The starting design is an antibody Fv directed at the small ribosomal subunit protein bS20 of Candidatus Glassbacteria. Every complex described here is a computed model, and every binding outcome is a prediction drawn from it rather than a measurement.

Target: MAIVKSAIKRHKTSLIRNQRNRKRRSTMRTQIKNLRKLTDYESASKLLPEVISDIDKSAKARLIHKGTADRLKSRLSQFVERLRAGAKA

Starting design: VH: QVQLVESGGGVVQPGRSLRLSCAASGFKISDYFMHWVRQAPGKGLEWVAVMLFDEDEKDYVDSVKGRFTISRDNSKNTLYLQMNRLRAEDTAVYYCARITNGRVRDSSGRYRYTMDVWGQGTTVTVSS VL: DIQMTQSPSSLSASVGDRVTITCRASQGINNNLGWYQQKPGKAPKRLIYAASNLESGVPSRFSGSGSGTEFTLTISSVQPEDFVTYYCLQILLIPLTFGGGTKVEIK

Computed backbone of the complex, before any changes:
Amino acid sequence: MAIVKSAIKRHKTSLIRNQRNRKRRSTMRTQIKNLRKLTDYESASKLLPEVISDIDKSAKARLIHKGTADRLKSRLSQFVERLRAGAKA
Amino acid sequence: QVQLVESGGGVVQPGRSLRLSCAASGFKISDYFMHWVRQAPGKGLEWVAVMLFDEDEKDYVDSVKGRFTISRDNSKNTLYLQMNRLRAEDTAVYYCARITNGRVRDSSGRYRYTMDVWGQGTTVTVSS
Amino acid sequence: DIQMTQSPSSLSASVGDRVTITCRASQGINNNLGWYQQKPGKAPKRLIYAASNLESGVPSRFSGSGSGTEFTLTISSVQPEDFVTYYCLQILLIPLTFGGGTKVEIK
């Protein structure tokens, strides 16, 4: 009886955690896609901190490797910087 | 002095391939987002594809995903559109374009004027 | 994706009339909107950039207004050469999206 109740609780907790992790990954991926599709520096620079935060949250939850997170943040920051530089003559 | 010139259009059967070229002069295409825009006979303008700053950063309208590939050759300052598995609905005039918001404010607060540049278009006809 | 709803799809006017063309964005685009004119057989030509700025060499009878989601192109006194097609284009977000176009016809 006690063993069965513990197994049910562990299973229920695992399902909740898995659903949360799927949502977190989906949010991060959506924000990265949205950032990469912006052509306006002002809009991209406002969104970048939120995208960086979501990448950091995913790395802290170990949904992505820290090295992958660092490369993503670097590439996205460079993208926004090139938008800031504008069109070159 | 800034110019885009498209070439490579023609008449082809469905299922065949064509490669469009867009030669740029007066600016480096790697410094701008570069676009393909098409217009079917008697219809409106439809955005097709973009090449962003890096050569692996591209996007497409859903109807051409998996069939069309945008690319560029920086040494030739030329943009390309490889069109595979062509369909009758791909029949259109294809324009190469540098499209901007005209006046962009950088982080220093300075405005930079950047004109739109469009080519003359090249015609692709897909028919049996 | 951002939809651009352009109206009307066509209109009739006489020389000298005031013409107004409207575009509505499905979400806010700030001033990231251009107005284009297209004559038959030619590439589109930008008339207005950043919603309200007149392109160099474009007659002063053309003006643009609006921001956010609602935008207008106005021709204060339409001339014979203005009886062509006009498009709005949002450029905030890829994919870029054109309005459906407005054909301005002589009455």
């Amino acid at each position: 009886m006690a063993i069965v109740k513990s197994a049910i609780k562990r299973h229920k907790t695992s399902l909740i955690r898995n659903q949360r992790n799927r949502k977190r990954r989906s949010t991060m991926r959506t924000q990265i896609k949205n950032l990469r599709k912006l052509t306006d520096y002002e809009s991209a620079s406002k969104l970048l901190p939120e995208v960086i935060s979501d990448i950091d949250k995913s790395a802290k939850a170990r949904l992505i490797h820290k090295g992958t997170a660092d490369r993503l943040k670097s590439r996205l920051s460079q993208f926004v910087e090139r938008l800031r530089a504008g069109a070159k003559a | 002095q800034v110019q885009l010139v498209e070439s490579g259009g023609g008449v082809v059967q469905p299922g065949r391939s064509l490669r469009l070229s867009c030669a740029a002069s007066g600016f480096k295409i790697s410094d701008y987002f570069m676009h393909w825009v098409r217009q079917a006979p008697g219809k409106g303008l439809e955005w097709v594809a973009v090449m962003l700053f890096d050569e692996d950063e591209k996007d497409y309208v859903d109807s051409v995903k998996g069939r069309f590939t945008i690319s560029r050759d920086n040494s030739k300052n030329t943009l390309y559109l490889q069109m595979n598995r062509l369909r009758a609905e791909d029949t259109a005039v294809y324009y190469c374009a540098r499209i901007t918001n005209g006046r962009v404010r950088d982080s220093s607060g300075r405005y930079r004027y950047t004109m739109d540049v469009w080519g003359q278009g090249t015609t692709v006809t897909v028919s049996s | 994706d951002i939809q651009m709803t352009q109206s009307p799809s066509s209109l009739s006017a006489s020389v000298g009339d005031r013409v107004t063309i409207t575009c509505r964005a499905s979400q806010g685009i700030n001033n990231n909107l251009g107005w284009y004119q297209q004559k038959p057989g030619k590439a589109p030509k930008r008339l207005i950039y950043a919603a309200s700025n007149l392109e160099s060499g474009v007659p002063s009878r053309f003006s643009g207004s609006g921001s956010g989601t609602e935008f207008t192109l106005t021709i204060s006194s339409v001339q014979p050469e203005d009886f062509v097609t006009y498009y709005c284009l949002q450029i905030l977000l890829i994919p870029l999206t054109f309005g459906g176009g407005t054909k301005v016809e002589i009455k």

Numbering runs sequentially along each chain. Light-chain residues 91 to 94, in CDR-L3, lie along the target's Lys37, Leu38 and Thr39, held partly by backbone hydrogen bonds. Heavy-chain Phe33 and Phe53 together cover the target's Thr39, Phe79, Arg82 and Leu83, while heavy-chain Ser30 and Asp54 make polar contacts with that arginine. Each mutant is made from the incumbent, the best design so far, and compared with it.

## Heavy-chain Arg105Asn

Arg105, in CDR-H3, only brushes the target's Tyr41 and Glu42. What happens when it becomes a shorter, neutral asparagine?

Prediction: The modelled interaction is essentially unchanged, and the incumbent stays. Asparagine grazes the same residues plus the target's Arg84, suggesting that the charge contributes little.

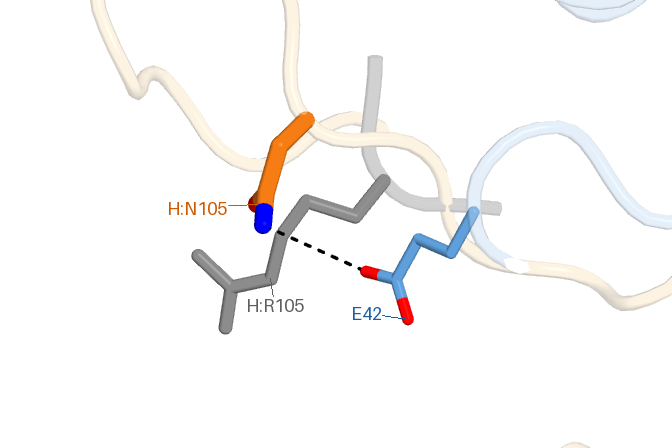
Heavy-chain Arg105Asn near the target's Glu42, with the old side chain gray, the new one orange and target residues blue. Throughout, dashed lines are the polar contacts of just the one model drawn; the text follows the consensus of the predictions, so the two can differ.

## Heavy-chain Leu52Ile/Arg105His

Leu52, in CDR-H2, lightly touches the target's Arg36 and Phe79, and Arg105 skims its Tyr41 and Glu42. Do an isomer and an imidazole ring make a difference?

Prediction: Binding is expected to stay about level, so neither is kept. Isoleucine touches what leucine did, histidine settles against Tyr41, and heavy-chain Tyr111 gains a hydrogen bond to Glu42. Added contacts evidently need not bring a gain.

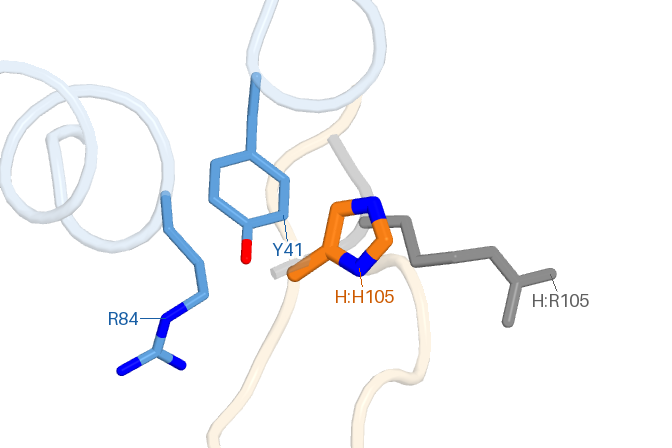
Heavy-chain Arg105His by the target's Tyr41 and Arg84, with the old binder laid onto the new pose.

## Light-chain Leu93Arg

Leu93 rests against the target's Lys37 and Leu38. How does a long, positive side chain fare there?

Prediction: The mutant is predicted to bind more tightly and becomes the incumbent. Arginine only grazes the target's Asn34, Lys37 and Leu38, so the contacts do not explain the gain. A flexible chain with a polar tip may suit this spot.

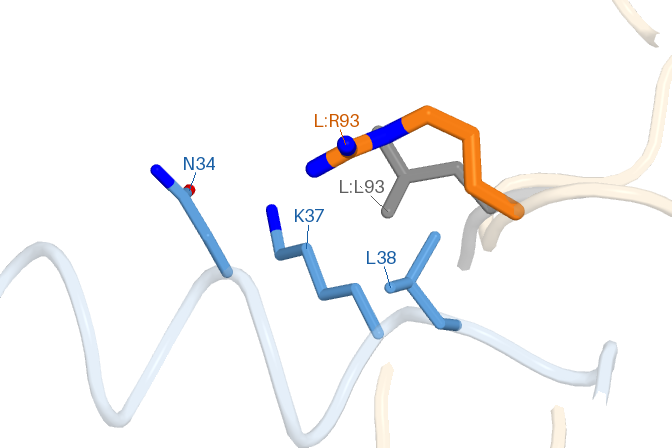
Light-chain Leu93Arg beside the target's Asn34, Lys37 and Leu38.

## Heavy-chain Tyr113Leu

Tyr113, in CDR-H3, has no lasting contact with the target. Does its ring matter?

Prediction: Predicted binding is weaker, and tyrosine stays. Leucine makes just a glancing contact with the target's Ala89, which does not account for the loss. The ring may help shape the loop.

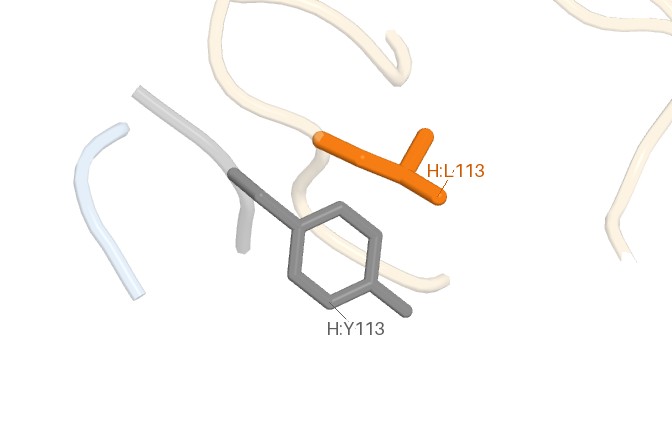
Heavy-chain Tyr113Leu, with no target residue close enough to draw.

## Heavy-chain Asp54His

In the incumbent's model, Asp54 forms its salt bridge with the target's Arg75 rather than Arg82. What does histidine do in its place?

Prediction: The modelled interaction gets weaker, so aspartate remains. Histidine merely skims Arg75, although heavy-chain Asp59 gains a salt bridge to the target's Lys37. A negative charge probably suits this arginine-rich stretch.

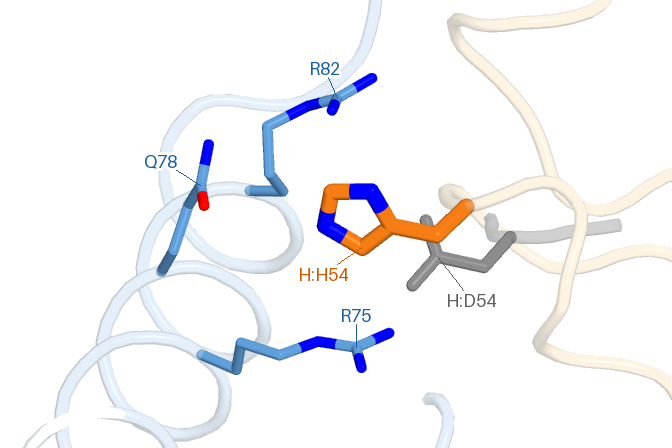
Heavy-chain Asp54His with the target's Arg75, Gln78 and Arg82.

## Light-chain Arg93Tyr

Arg93 sits loosely by the target's Asn34, Lys37 and Leu38. What if it becomes aromatic?

Prediction: The mutant is predicted to bind much more weakly and is dropped. Tyrosine lies against Leu38, but light-chain Ile94 loses its packing with Lys37. The rigid ring may disturb how CDR-L3 sits.

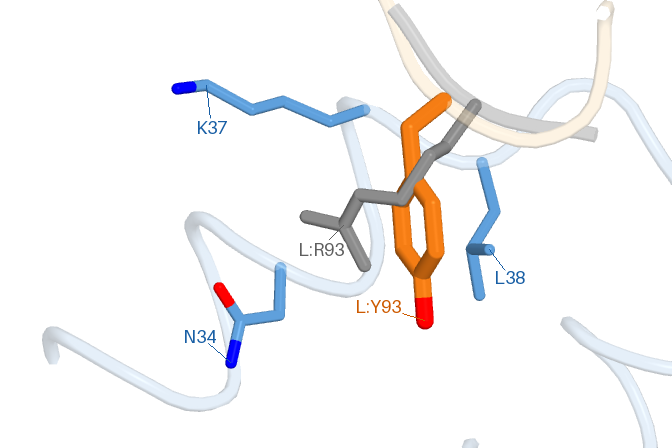
Light-chain Arg93Tyr among the target's Asn34, Lys37 and Leu38.

## Heavy-chain Glu57Gln / light-chain Ile91Val

Glu57 forms a salt bridge with the target's Arg36, and the backbone of Ile91 hydrogen-bonds to its Thr39. What follows from neutralizing one and shortening the other?

Prediction: Predicted binding is stronger, and both mutations enter the incumbent. Glutamine lies against Arg36, valine keeps the backbone bond, and light-chain Arg93 now nestles against the target's Leu38. CDR-L3 may fit more closely, but neither mutation can be credited alone.

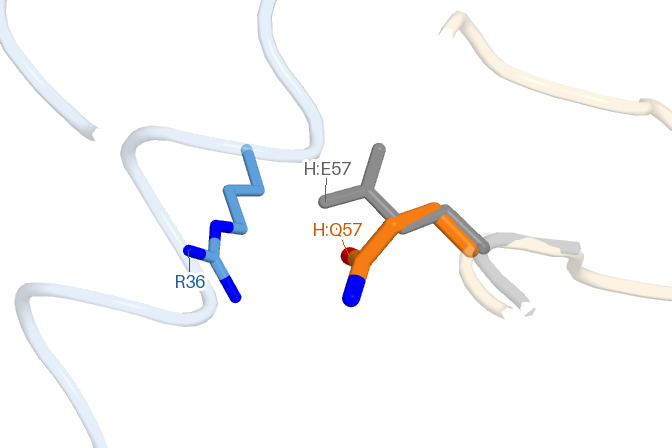
Heavy-chain Glu57Gln next to the target's Arg36.

## Heavy-chain Tyr32Arg

Tyr32, in CDR-H1, only grazes the target's Gly86 in the incumbent. Does arginine change things?

Prediction: The modelled interaction holds steady, and tyrosine is retained. Arginine brushes the target's Ala85 and Gly86, small residues that offer no charged partner, which may be why little changes.

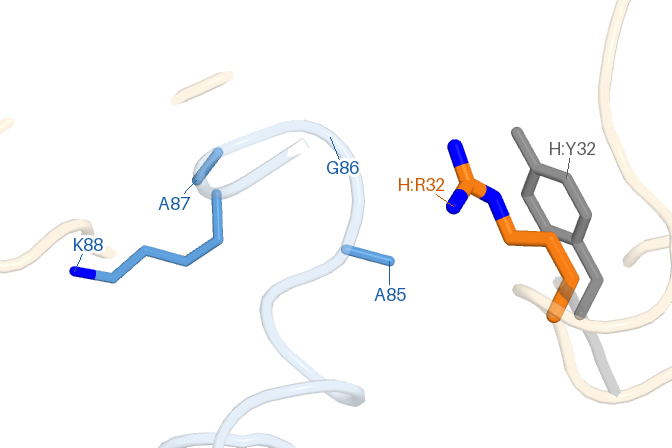
Heavy-chain Tyr32Arg near the target's Ala85, Gly86, Ala87 and Lys88.

## Heavy-chain Leu52Glu/Phe53Asn

Leu52 skims the target's Arg36 and Phe79, while Phe53 covers its Phe79, Arg82 and Leu83. How does a polar pair compare?

Prediction: Predicted binding is far weaker, and the pair is discarded. Glutamate forms no salt bridge with Arg36, and asparagine keeps only a faint touch on Arg82. Uncovering the hydrophobic patch is the likely cause, though the two mutations are not separated.

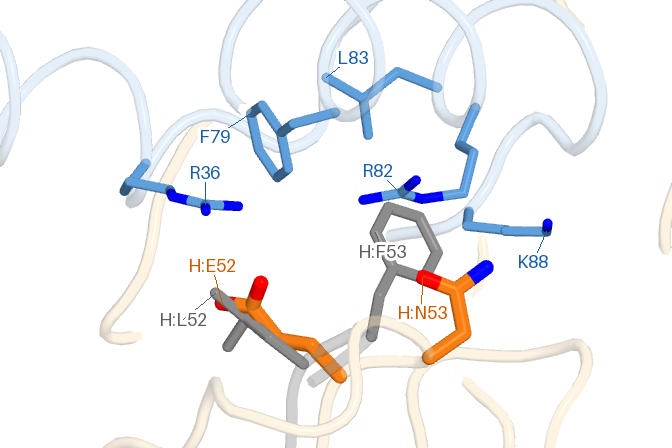
Heavy-chain Leu52Glu/Phe53Asn with the target's Arg36, Phe79, Arg82, Leu83 and Lys88.

## Light-chain Leu92Thr

Leu92 leans on the target's Leu38 and Asp40, and its backbone hydrogen-bonds to Thr39. What does threonine make of this position?

Prediction: The modelled interaction gets much weaker, so leucine stays. The backbone bonds survive, but the packing against both neighbors goes. Threonine is probably too small and polar here.

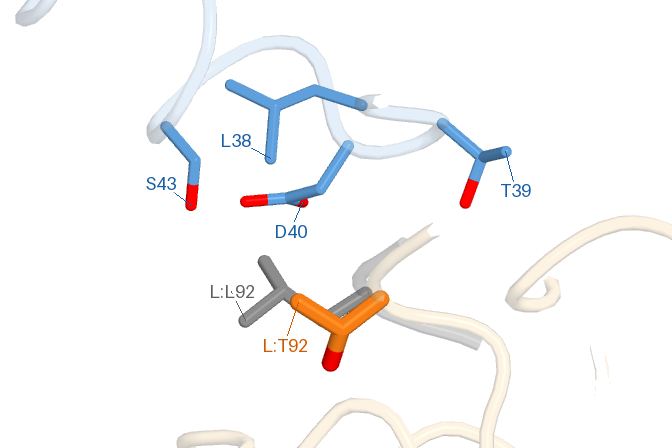
Light-chain Leu92Thr at the target's Leu38, Thr39, Asp40 and Ser43.

## Heavy-chain Ile29Val / light-chain Leu92Tyr

Ile29 makes no consistent target contact, whereas Leu92 meets the target's Leu38, Thr39 and Asp40. What comes of shrinking the first and enlarging the second?

Prediction: This mutant is predicted to bind more weakly and is set aside. Valine also stays clear of the target. Tyrosine keeps Leu38 and the Thr39 bonds but loses Asp40, while light-chain Asn30 gains a hydrogen bond to the target's Ser43. The ring may fit poorly, though valine could share the blame.

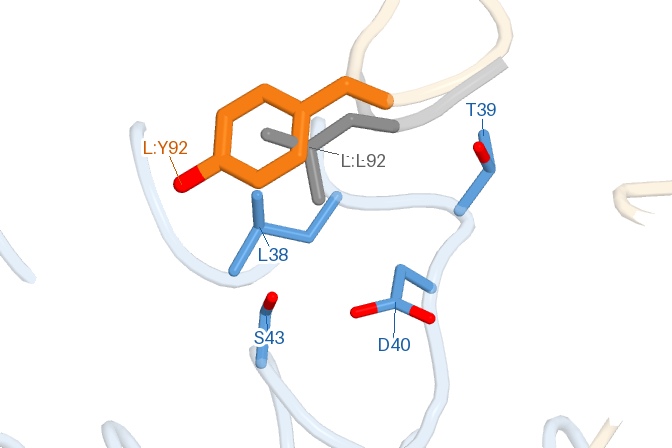
Light-chain Leu92Tyr alongside the target's Leu38, Thr39, Asp40 and Ser43.

## Heavy-chain Phe53Trp

Phe53 lies across the target's Phe79, Arg82 and Leu83. How does a larger ring system do?

Prediction: Predicted binding is weaker, and phenylalanine remains. Tryptophan covers the same residues, but heavy-chain Ser30 loses its hydrogen bond to Arg82. Heavy-chain Val104 and Arg105 gain contacts with the target's Gly86 and Arg84, respectively, suggesting that the extra bulk shifts the pose.

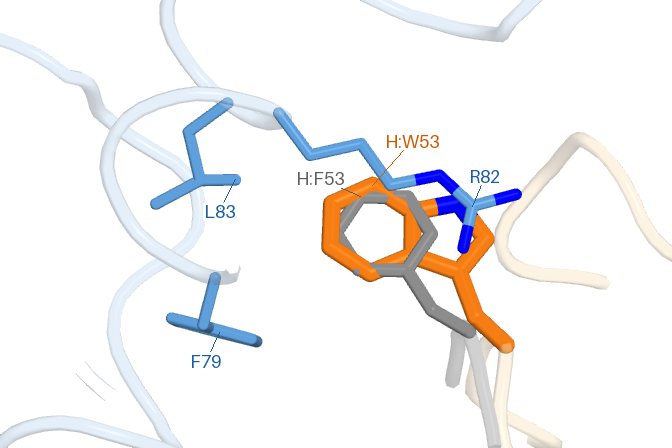
Heavy-chain Phe53Trp against the target's Phe79, Arg82 and Leu83.

## Heavy-chain Thr114Met

Thr114, in CDR-H3, just reaches the target's Ala87. Does a longer side chain matter?

Prediction: The mutant is predicted to bind about as tightly and is not adopted. Methionine rests on the target's Ala87 and Lys88, but this end of the chain may be too mobile to reward the contact.

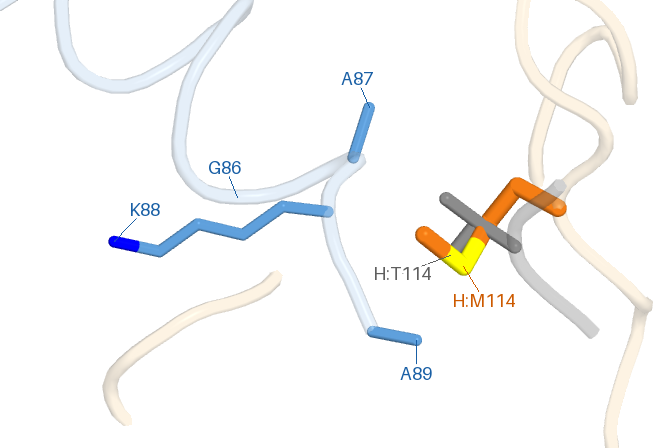
Heavy-chain Thr114Met by the target's Gly86, Ala87, Lys88 and Ala89.

## Heavy-chain Leu52Phe

Leu52 has only light contact with the target's Arg36 and Phe79. What does a phenyl ring bring?

Prediction: There is no clear change in predicted binding, and leucine stays. The ring sits against Phe79 but no longer touches Arg36. The position appears to tolerate various hydrophobic shapes.

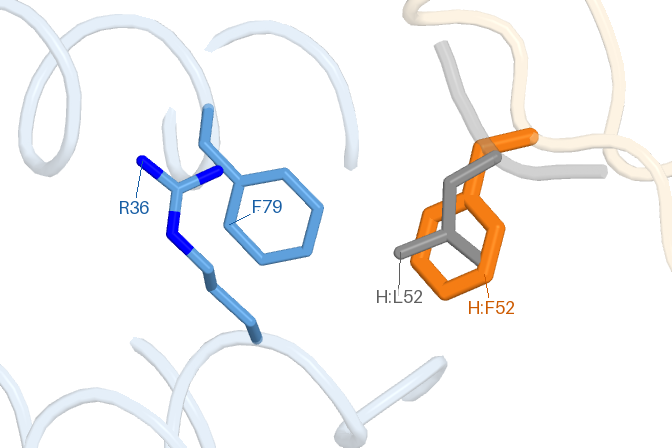
Heavy-chain Leu52Phe near the target's Arg36 and Phe79.

## Heavy-chain Tyr111Phe / light-chain Leu92Met

In the incumbent, Tyr111 hydrogen-bonds to the target's Glu42, and Leu92 meets its Leu38, Thr39 and Asp40. What happens with one hydroxyl and one branch removed?

Prediction: The modelled interaction gets weaker, and neither mutation is kept. Phenylalanine has no stable target contact, while methionine holds Leu38 and the Thr39 bonds but loses Asp40. Either mutation could be responsible.

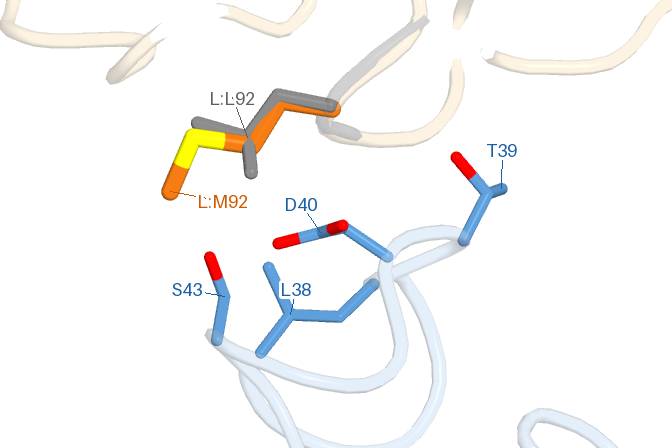
Light-chain Leu92Met with the target's Leu38, Thr39, Asp40 and Ser43.

## Heavy-chain Tyr111Trp

Tyr111 again starts with its hydrogen bond to the target's Glu42. How does an indole compare?

Prediction: The mutant is predicted to bind more tightly and takes over as the incumbent. Tryptophan makes no persistent target contact, so the contacts leave the gain unexplained. The Glu42 bond seems dispensable, and the larger ring may support CDR-H3.

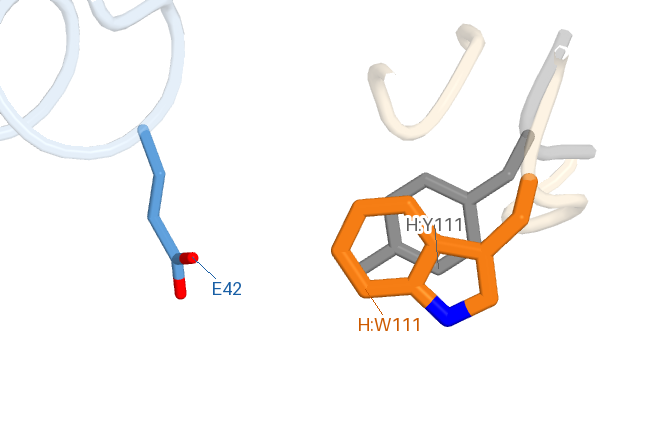
Heavy-chain Tyr111Trp and the target's Glu42.

## Light-chain Leu92Ile

Leu92 now rests on the target's Leu38 and keeps its backbone bonds to Thr39. Does moving its branch point matter?

Prediction: Predicted binding is about the same, and the incumbent stands. Isoleucine keeps the bonds but loses the Leu38 packing. Threonine lost that too and fared far worse, so size and hydrophobicity probably count for more than that particular contact.

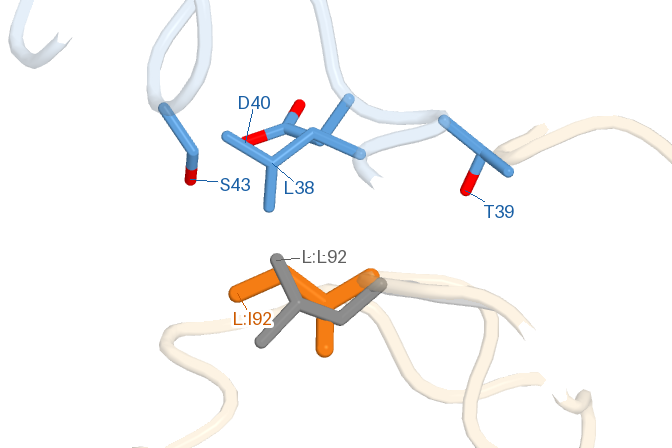
Light-chain Leu92Ile beside the target's Leu38, Thr39, Asp40 and Ser43.

## What this target wants

The best design overall carries heavy-chain Glu57Gln/Tyr111Trp and light-chain Ile91Val/Leu93Arg. It is predicted to bind much more tightly than the start, with moderate confidence in the modelled interface.

Final design: VH: QVQLVESGGGVVQPGRSLRLSCAASGFKISDYFMHWVRQAPGKGLEWVAVMLFDEDQKDYVDSVKGRFTISRDNSKNTLYLQMNRLRAEDTAVYYCARITNGRVRDSSGRWRYTMDVWGQGTTVTVSS VL: DIQMTQSPSSLSASVGDRVTITCRASQGINNNLGWYQQKPGKAPKRLIYAASNLESGVPSRFSGSGSGTEFTLTISSVQPEDFVTYYCLQVLRIPLTFGGGTKVEIK

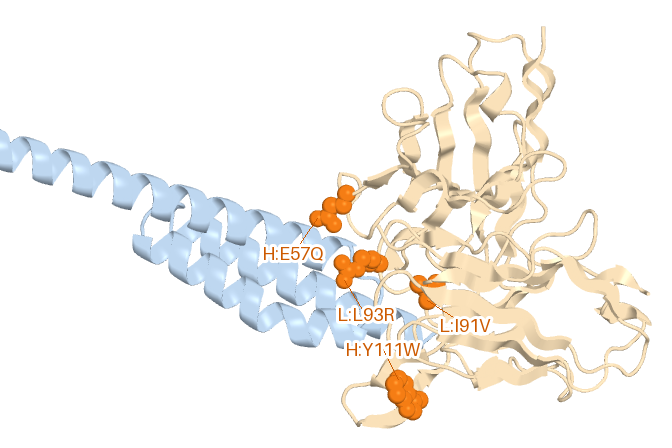
The whole final complex, with the target pale blue, the binder pale orange and the side chains that differ from the start as orange spheres.

The predictions favor a CDR-L3 whose backbone, at light-chain 91, 92 and 94, hydrogen-bonds to the target's Lys37 and Thr39. They prefer leucine or isoleucine at light-chain 92 and arginine at 93. Light-chain Val91 and heavy-chain Gln57 are supported only as a pair.

On the heavy chain, they favor keeping Phe33 and Phe53 over the target's Phe79 and Leu83, with Asp54 near its arginines and the Ser30 backbone bonded to Arg82. Aromatic residues do well in CDR-H3, with tryptophan at 111 and tyrosine at 113, even without steady contact. Heavy-chain Val104 and Thr114 meet the target around Ala87, but a longer side chain at 114 adds no predicted strength, nor do the replacements tried at heavy-chain 32 and 105.

The models argue against threonine at light-chain 92 and, less certainly, tyrosine or methionine there. They also disfavor tyrosine at light-chain 93 and, on the heavy chain, a polar pair at 52 and 53, tryptophan at 53, histidine at 54 and leucine at 113.